# Mutations in a minibinder against Bacillales thioredoxin

The target was thioredoxin from Bacillales: MKKLTLLSEVKDHVETNPVSLLFIKMANCGVCDATLEKTVQLLQSYPEIPAGVVSIEDTPSLAGEWLVFTAPTILLFMEGKEVHRQSRIVVFGELENALHRAKKVSTE

The starting binder was: RSAEFRRRFVREVGREIKRRLEELGIEASPDISANELEFRIFQVARPVIEEFFRELGLDPYGDPELEHELGEAILRLVDRPIAQQ

Backbone model:
Amino acid sequence: MKKLTLLSEVKDHVETNPVSLLFIKMANCGVCDATLEKTVQLLQSYPEIPAGVVSIEDTPSLAGEWLVFTAPTILLFMEGKEVHRQSRIVVFGELENALHRAKKVSTE
Amino acid sequence: RSAEFRRRFVREVGREIKRRLEELGIEASPDISANELEFRIFQVARPVIEEFFRELGLDPYGDPELEHELGEAILRLVDRPIAQQ
Repeated sequence: MKKLTLLSEVKDHVETNPVSLLFIKMANCGVCDATLEKTVQLLQSYPEIPAGVVSIEDTPSLAGEWLVFTAPTILLFMEGKEVHRQSRIVVFGELENALHRAKKVSTE
Repeated sequence: RSAEFRRRFVREVGREIKRRLEELGIEASPDISANELEFRIFQVARPVIEEFFRELGLDPYGDPELEHELGEAILRLVDRPIAQQ
């Protein structure tokens, strides 16, 4: 999973890919790290979906750009638009459903 | 330092978000997941916050305490108990 540190990198990730996932974490967050590991594992079944990880400390403007106020937060984008969001507690069955739908629509 | 101002601002934003949710019929139900409700609430919240930001000239990006309070207020709308089903 690519580490993004600048808002411009995050915007490029979201805007230039037909489907993209953004994982937002914070430093010293065990839940974030555990959730990230599971997300990376799930994404092995979706190699066509680019994913980036961002620490809130590196990109404080995420709040205004995508309303990211907590960690972990997972956002899924299609054509630059948010189509799926989970904050704090991630239900991976719902994440997988969202990834599957995004993949299916993007290949049409 | 303007804790009272931040709390009042966040309260007004939250009130407007709630008003729009009611207008659109967006509420907790057994037929939608908590994550889907969260997504729908944030879709309503974004334009509200942008309108208030524009009207008042506020920039939440530079105020971590305001950002935290906004986040708490929005997430309370998501976490609202489904007391009556």

Every structure here was predicted, and every binding outcome was inferred from those predictions rather than measured.

1. For F42M, the predicted outcome was a gain of affinity over the starting binder, which could not be placed reliably on the target. With methionine at this position in helix 2, the binder settled into a defined pose, M42 lying against target L67, F69 and R85. A flexible, unbranched side chain probably fitted among these residues more easily than a rigid ring. This design became the parent sequence.

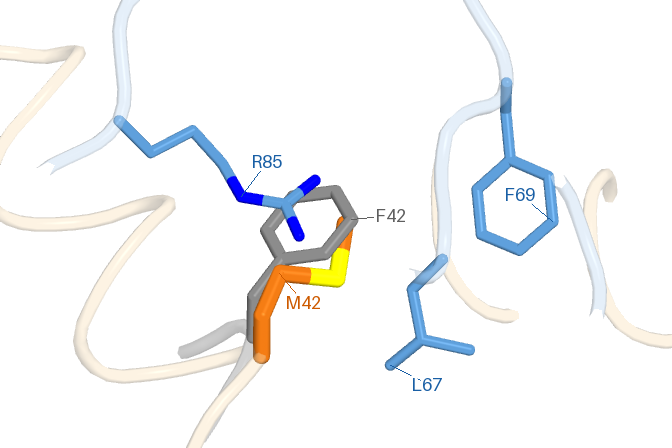
Close-up of F42M, with the old side chain in gray, the new one in orange and target L67, F69 and R85 in blue. Throughout, dashed lines are the polar contacts of just the one model drawn; a bond that most other predictions lack is treated as absent in the text.

2. The model indicated that F39I greatly weakened the interface. In the parent sequence, F39 on helix 2 rested along the target strand formed by E82, V83, H84 and R85; with isoleucine, no convincing complex emerged. A broad ring can cover a stretch of strand that a short, branched side chain presumably could not span. F39 was kept.

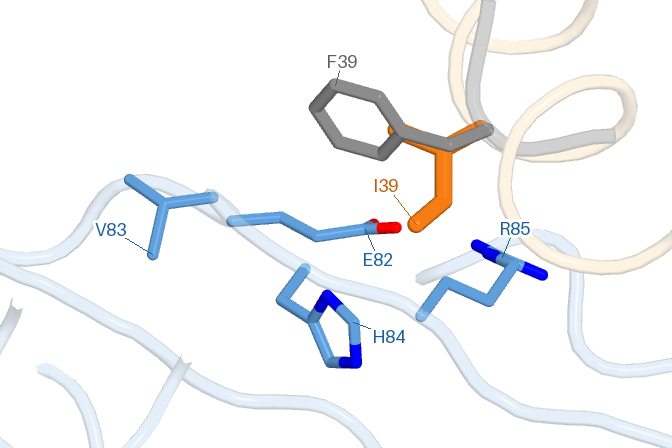
F39I laid onto the parent's pose, beside target E82, V83, H84 and R85.

3. Against the target, the R46Y form was predicted to perform far worse than the parent sequence. Binder R46, on helix 2, had hydrogen-bonded to the backbone of target E65 and formed a salt bridge with target E82, despite the like charge of target R85 nearby. The tyrosine design had no dependable pose. Either the lost charge or the bulky ring could have been responsible, and arginine stayed.

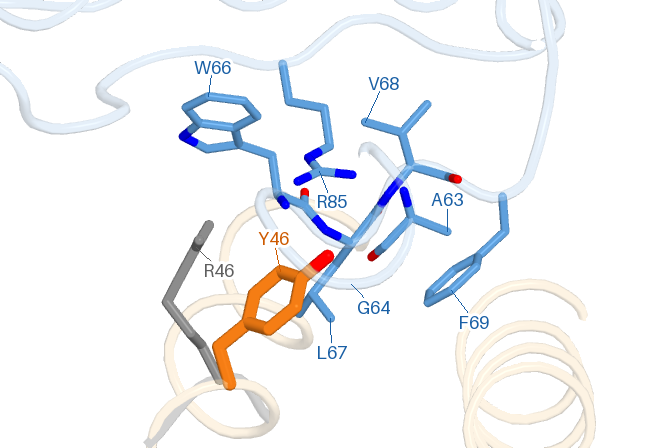
R46Y superimposed on the parent's pose, with target residues including G64, W66, L67 and R85.

4. E67I yielded a binder expected to grip the target more firmly than the parent sequence. On helix 3, E67 had touched target A63 and hydrogen-bonded to the backbone of target G64; isoleucine kept only the A63 contact. Elsewhere, binder I49 came against target L67, while binder Y61 lost its packing with target G64 and E65. A nonpolar neighbor may have suited the alanine better, since a carboxylate is costly to strip of water. The mutation was carried forward.

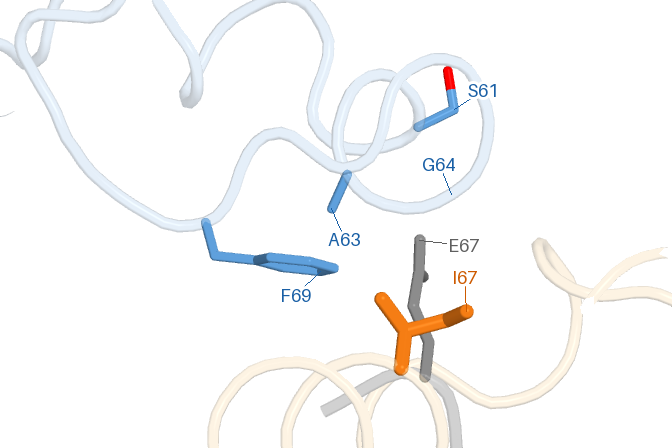
E67I with target S61, A63, G64 and F69.

5. With E38I, predicted binding went down sharply. The glutamate on helix 2 had leaned on target R85, hydrogen-bonded to target S87 and paired with the charge of target R88. Isoleucine merely rested against S87. This polar, arginine-rich patch seemed to call for an acidic partner, and a hydrocarbon side chain could supply neither the charge nor the hydrogen bond. The parent sequence stood.

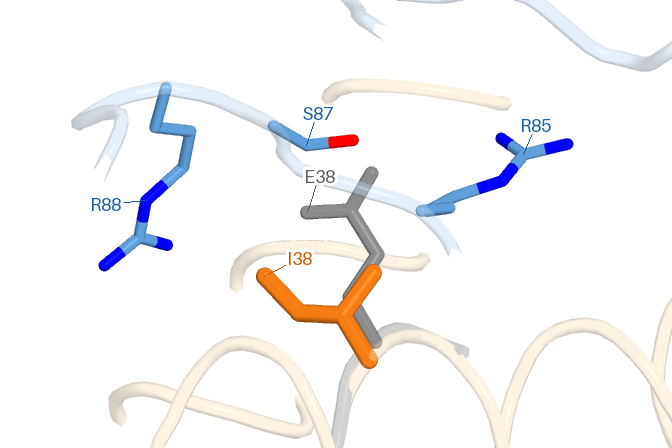
E38I beside target R85, S87 and R88.

6. Swapped into the parent sequence, Q43L severely impaired modelled binding. Binder Q43, on helix 2, had only grazed target E82, and leucine found no lasting contact. The salt bridge between binder E38 and target R88 also disappeared. So small a local change hardly explained so large a loss, although the broken salt bridge suggested a disturbance further along the helix. Glutamine was retained.

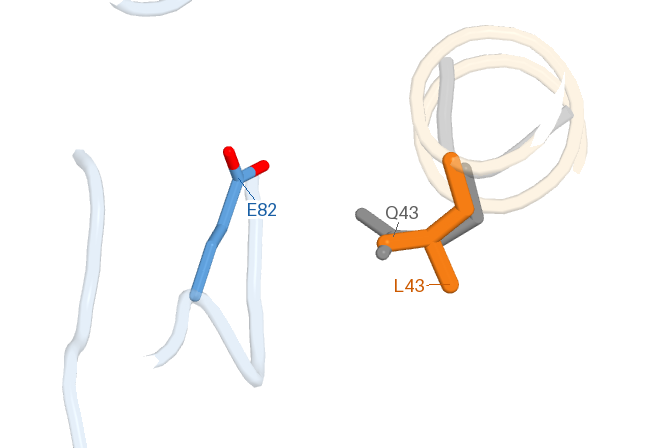
Q43L shown with target E82.

7. For S33L, the predicted outcome was a large loss of affinity. Binder S33, in the loop leading into helix 2, had made a hydrogen bond to target E94, and the leucine design could not be positioned with any certainty. Leucine has no hydroxyl to offer a carboxylate, and its extra bulk may also have crowded the start of the helix. The mutation was dropped.

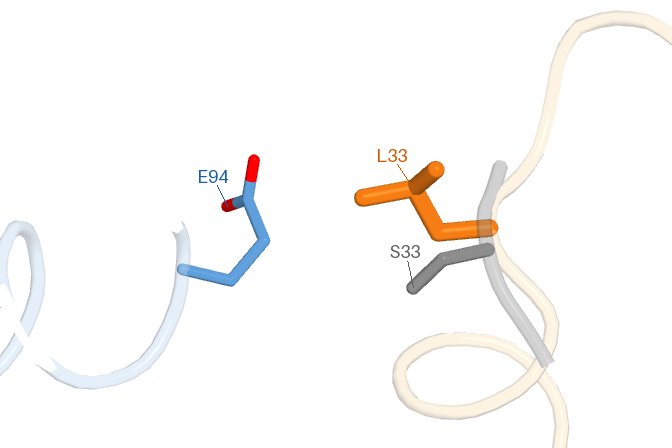
S33L shown with target E94.

8. In the model, P60R strengthened the interface. The binder's proline, in the loop between helices 2 and 3, had made no persistent contact. Arginine reached target G64, packing against it and hydrogen-bonding to its backbone, and formed a salt bridge with target E65. Binder Y61 also picked up target L7. A long, positive side chain apparently put an idle position to use beside an acidic residue. This became the new parent sequence.

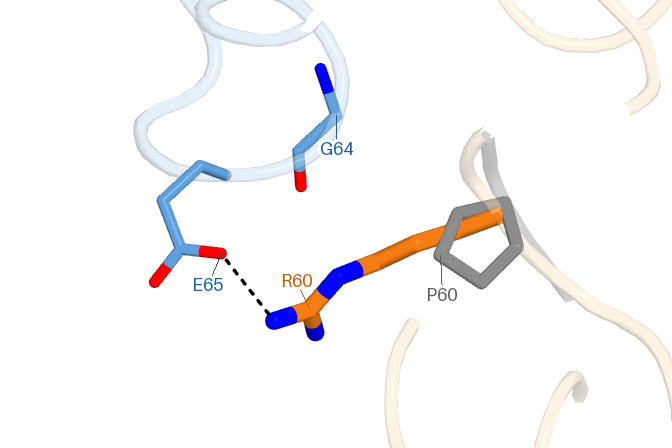
P60R with target G64 and E65.

9. The R46K form was computed to perform about on a par with the parent sequence. Arginine had paired with target E82 while sitting close to the positive target R85, whereas lysine only brushed target E65, W66 and L67. That particular salt bridge therefore looked dispensable. Taken with the tyrosine result, this suggested that a flexible, positive side chain mattered more here than its exact partner. The parent sequence kept R46.

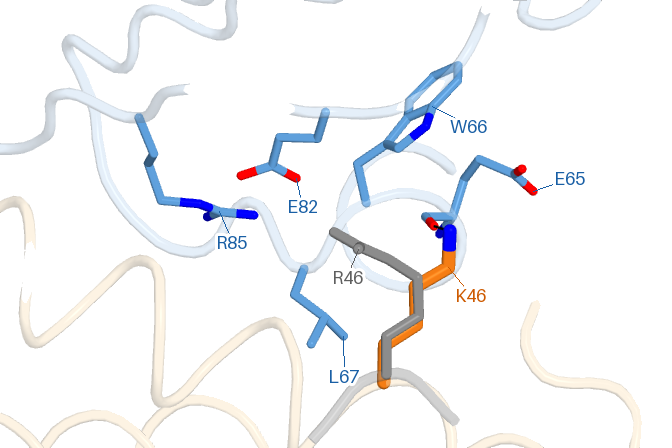
R46K among target E65, W66, L67, E82 and R85.

10. R60I gave a binder predicted to hold the target less firmly than the parent sequence. Isoleucine in this loop scarcely reached target G64, and both the backbone hydrogen bond there and the salt bridge to target E65 were gone. Binder Y61 shifted from target L7 to target G64. Since neither proline nor isoleucine matched arginine, its advantage probably lay in reach and polar contacts. R60 remained.

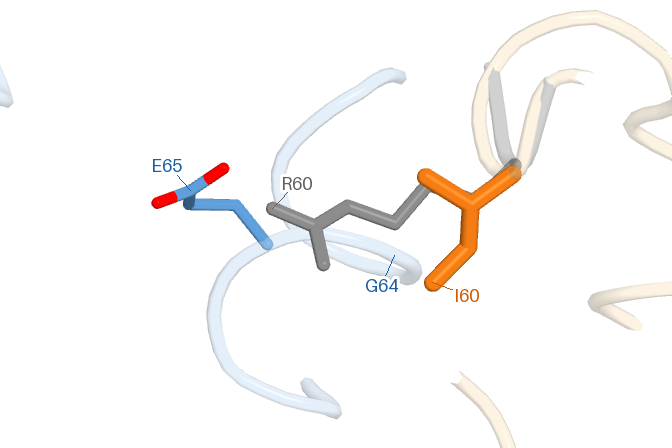
R60I beside target G64 and E65.

11. With L75K, computed binding fell. The leucine on helix 3 had made only glancing contact with target F69 and T70, and lysine actually packed more fully against both. However, binder E38 lost its salt bridge to target R88, and binder R60 lost its hydrogen bond to the backbone of target G64. Those losses may have outweighed the added packing, and the design was set aside.

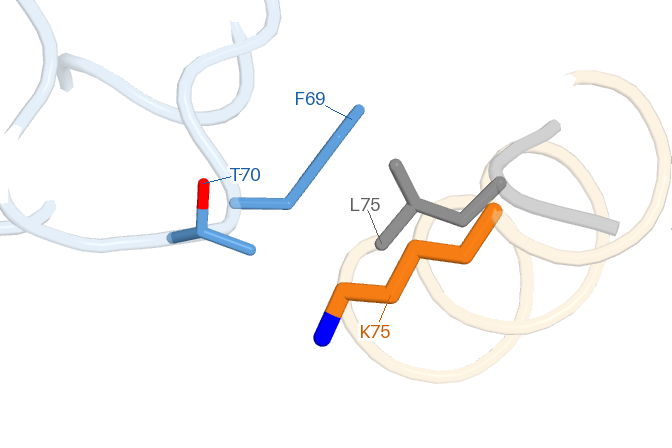
L75K with target F69 and T70.

12. Introduced into the parent sequence, E38H badly impaired predicted binding. Histidine kept this helix 2 position against target R85 but reproduced neither the hydrogen bond to target S87 nor the salt bridge to target R88. Binder R60 also lost its backbone bond to target G64. New packing, of binder R46 on target L67 and binder I67 on target F69, did not compensate. With a polar and a nonpolar replacement both costly, the carboxylate itself appeared important, and E38 stayed.

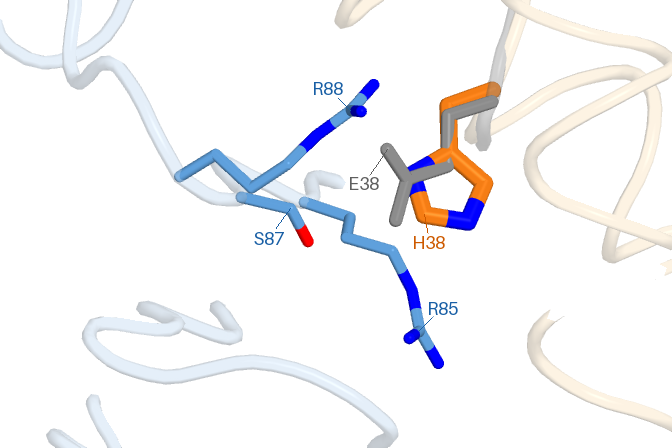
E38H beside target R85, S87 and R88.

13. For L75E, the prediction was a loss of affinity. In place of leucine's light touch on target F69 and T70, the glutamate on helix 3 formed a salt bridge with target R88, and binder R46 gained contact with target W66. Binder E38, though, lost its own bridge to R88. The two acids plausibly competed for one arginine, so the new pair came at the expense of a more useful one. Leucine, which had fared better than either charge, was kept.

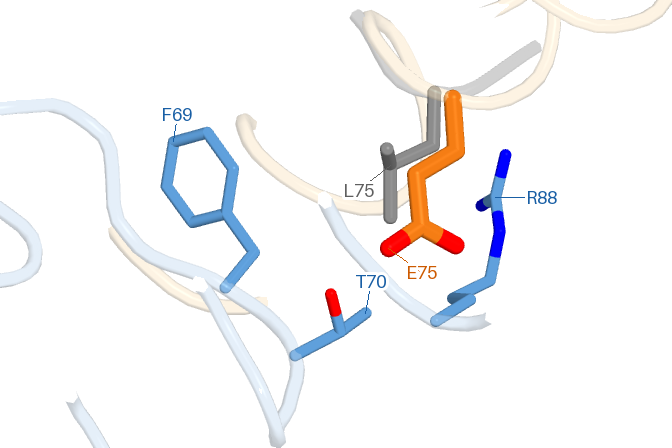
L75E with target F69, T70 and R88.

14. According to the model, P64L strengthened the interface. The binder's proline in helix 3 had no consistent partner, whereas leucine reached target P60. Binder Y61 meanwhile moved from target L7 to target G64. The added hydrophobic contact was a likely source of the gain, although removing a proline could also have changed how the helix began. This design became the parent sequence.

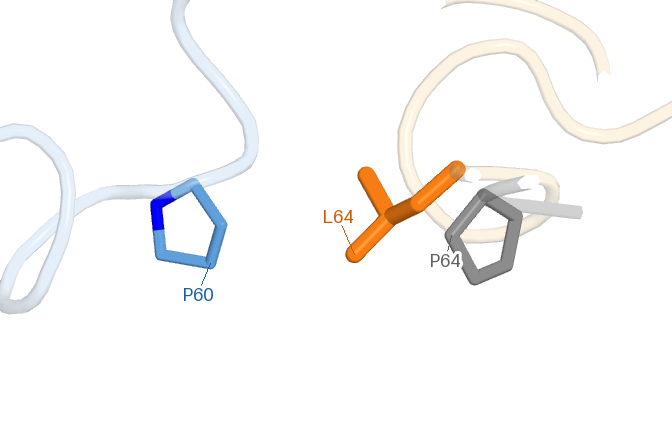
Binder mutation P64L shown with target P60.

15. Against the target, the Y61N form was expected to do about as well as the parent sequence. The loop tyrosine had lain across target S61, G64 and E65, with a hydrogen bond to E65. Asparagine packed only against S61, but kept a hydrogen bond to E65 and added another to its backbone. Binder L75 also settled against target F69. These gains seemed to offset the missing ring, and Y61 was left in place.

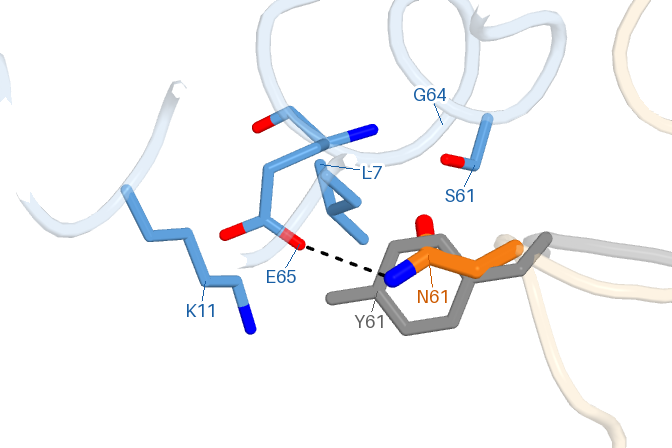
Y61N among target L7, K11, S61, G64 and E65.

16. F39E produced a binder whose modelled grip was far weaker than that of the parent sequence. Without the phenylalanine that helix 2 had laid along target E82 to R85, the binder again lacked a trustworthy pose. Glutamate offered little nonpolar surface and may have been repelled by target E82. Because hydrophobic isoleucine had also fared very poorly, the size and flatness of the ring probably mattered too. F39 was retained.

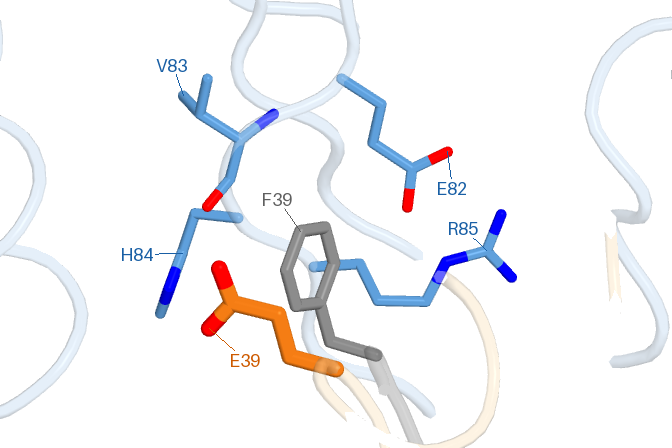
F39E beside target E82, V83, H84 and R85.

17. With M42Q, predicted binding went down. Glutamine is close to methionine in length, and from helix 2 it still met target L67 and R85, but it lost target F69. Binder Y61 regained target L7 without making up the difference. Alongside the original phenylalanine, this suggested that the site preferred a side chain both flexible and nonpolar. The parent sequence was unchanged.

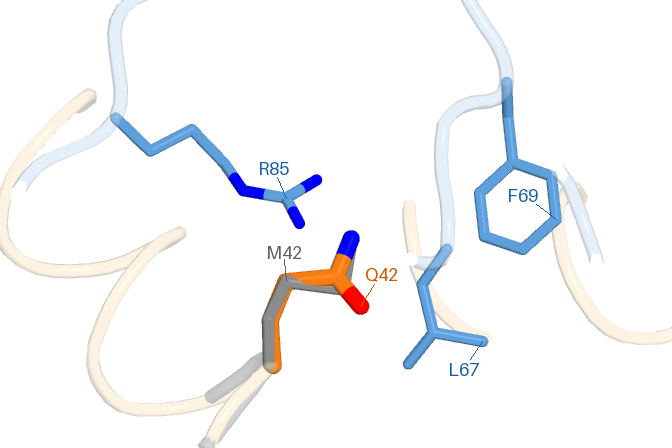
M42Q with target L67, F69 and R85.

The best design overall was that of step 14, carrying F42M+P60R+P64L+I67 in place of E67, that is, F42M+P60R+P64L+E67I. It was predicted to bind far better than the starting binder, through a confidently modelled interface.

Its sequence was: RSAEFRRRFVREVGREIKRRLEELGIEASPDISANELEFRIMQVARPVIEEFFRELGLDRYGDLELIHELGEAILRLVDRPIAQQ

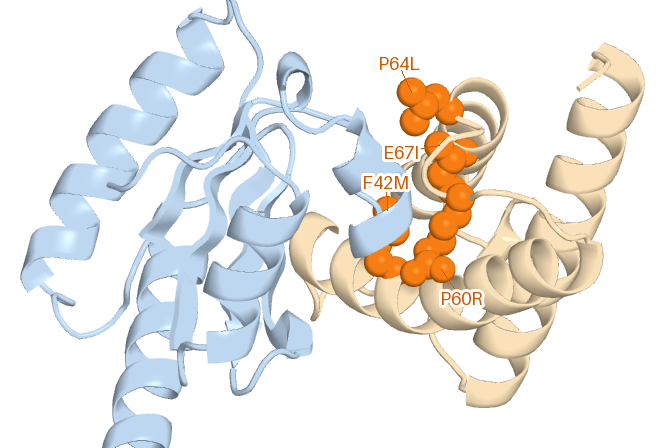
The final complex, with the target in pale blue, the binder in pale orange and the side chains that differ from the start as orange spheres.

The predictions favored a binder anchored by helix 2 along the target's E82 to R88 segment. They called for an aromatic ring at binder position 39, an acid at 38 facing target S87 and R88, and a pliable nonpolar side chain at 42 against target L67 and F69. Serine was preferred at 33, opposite target E94, and arginine or lysine served at 46. In the final model, binder N35 also bonded to target Q86, S87 and I89, binder I49 touched target L67, and binder D79 paired with target R88, although these three positions were never varied.

Along the target's P60 to E65 stretch, the predictions favored arginine at binder position 60 and aliphatic side chains at 64 and 67, while accepting tyrosine or asparagine at 61. They disfavored the aromatic rings tried at binder positions 42 and 46, leucine at 33 or 43, and either charge at 75. They also argued against disturbing the salt bridge between binder E38 and target R88, since every design that lost it was predicted to bind less well.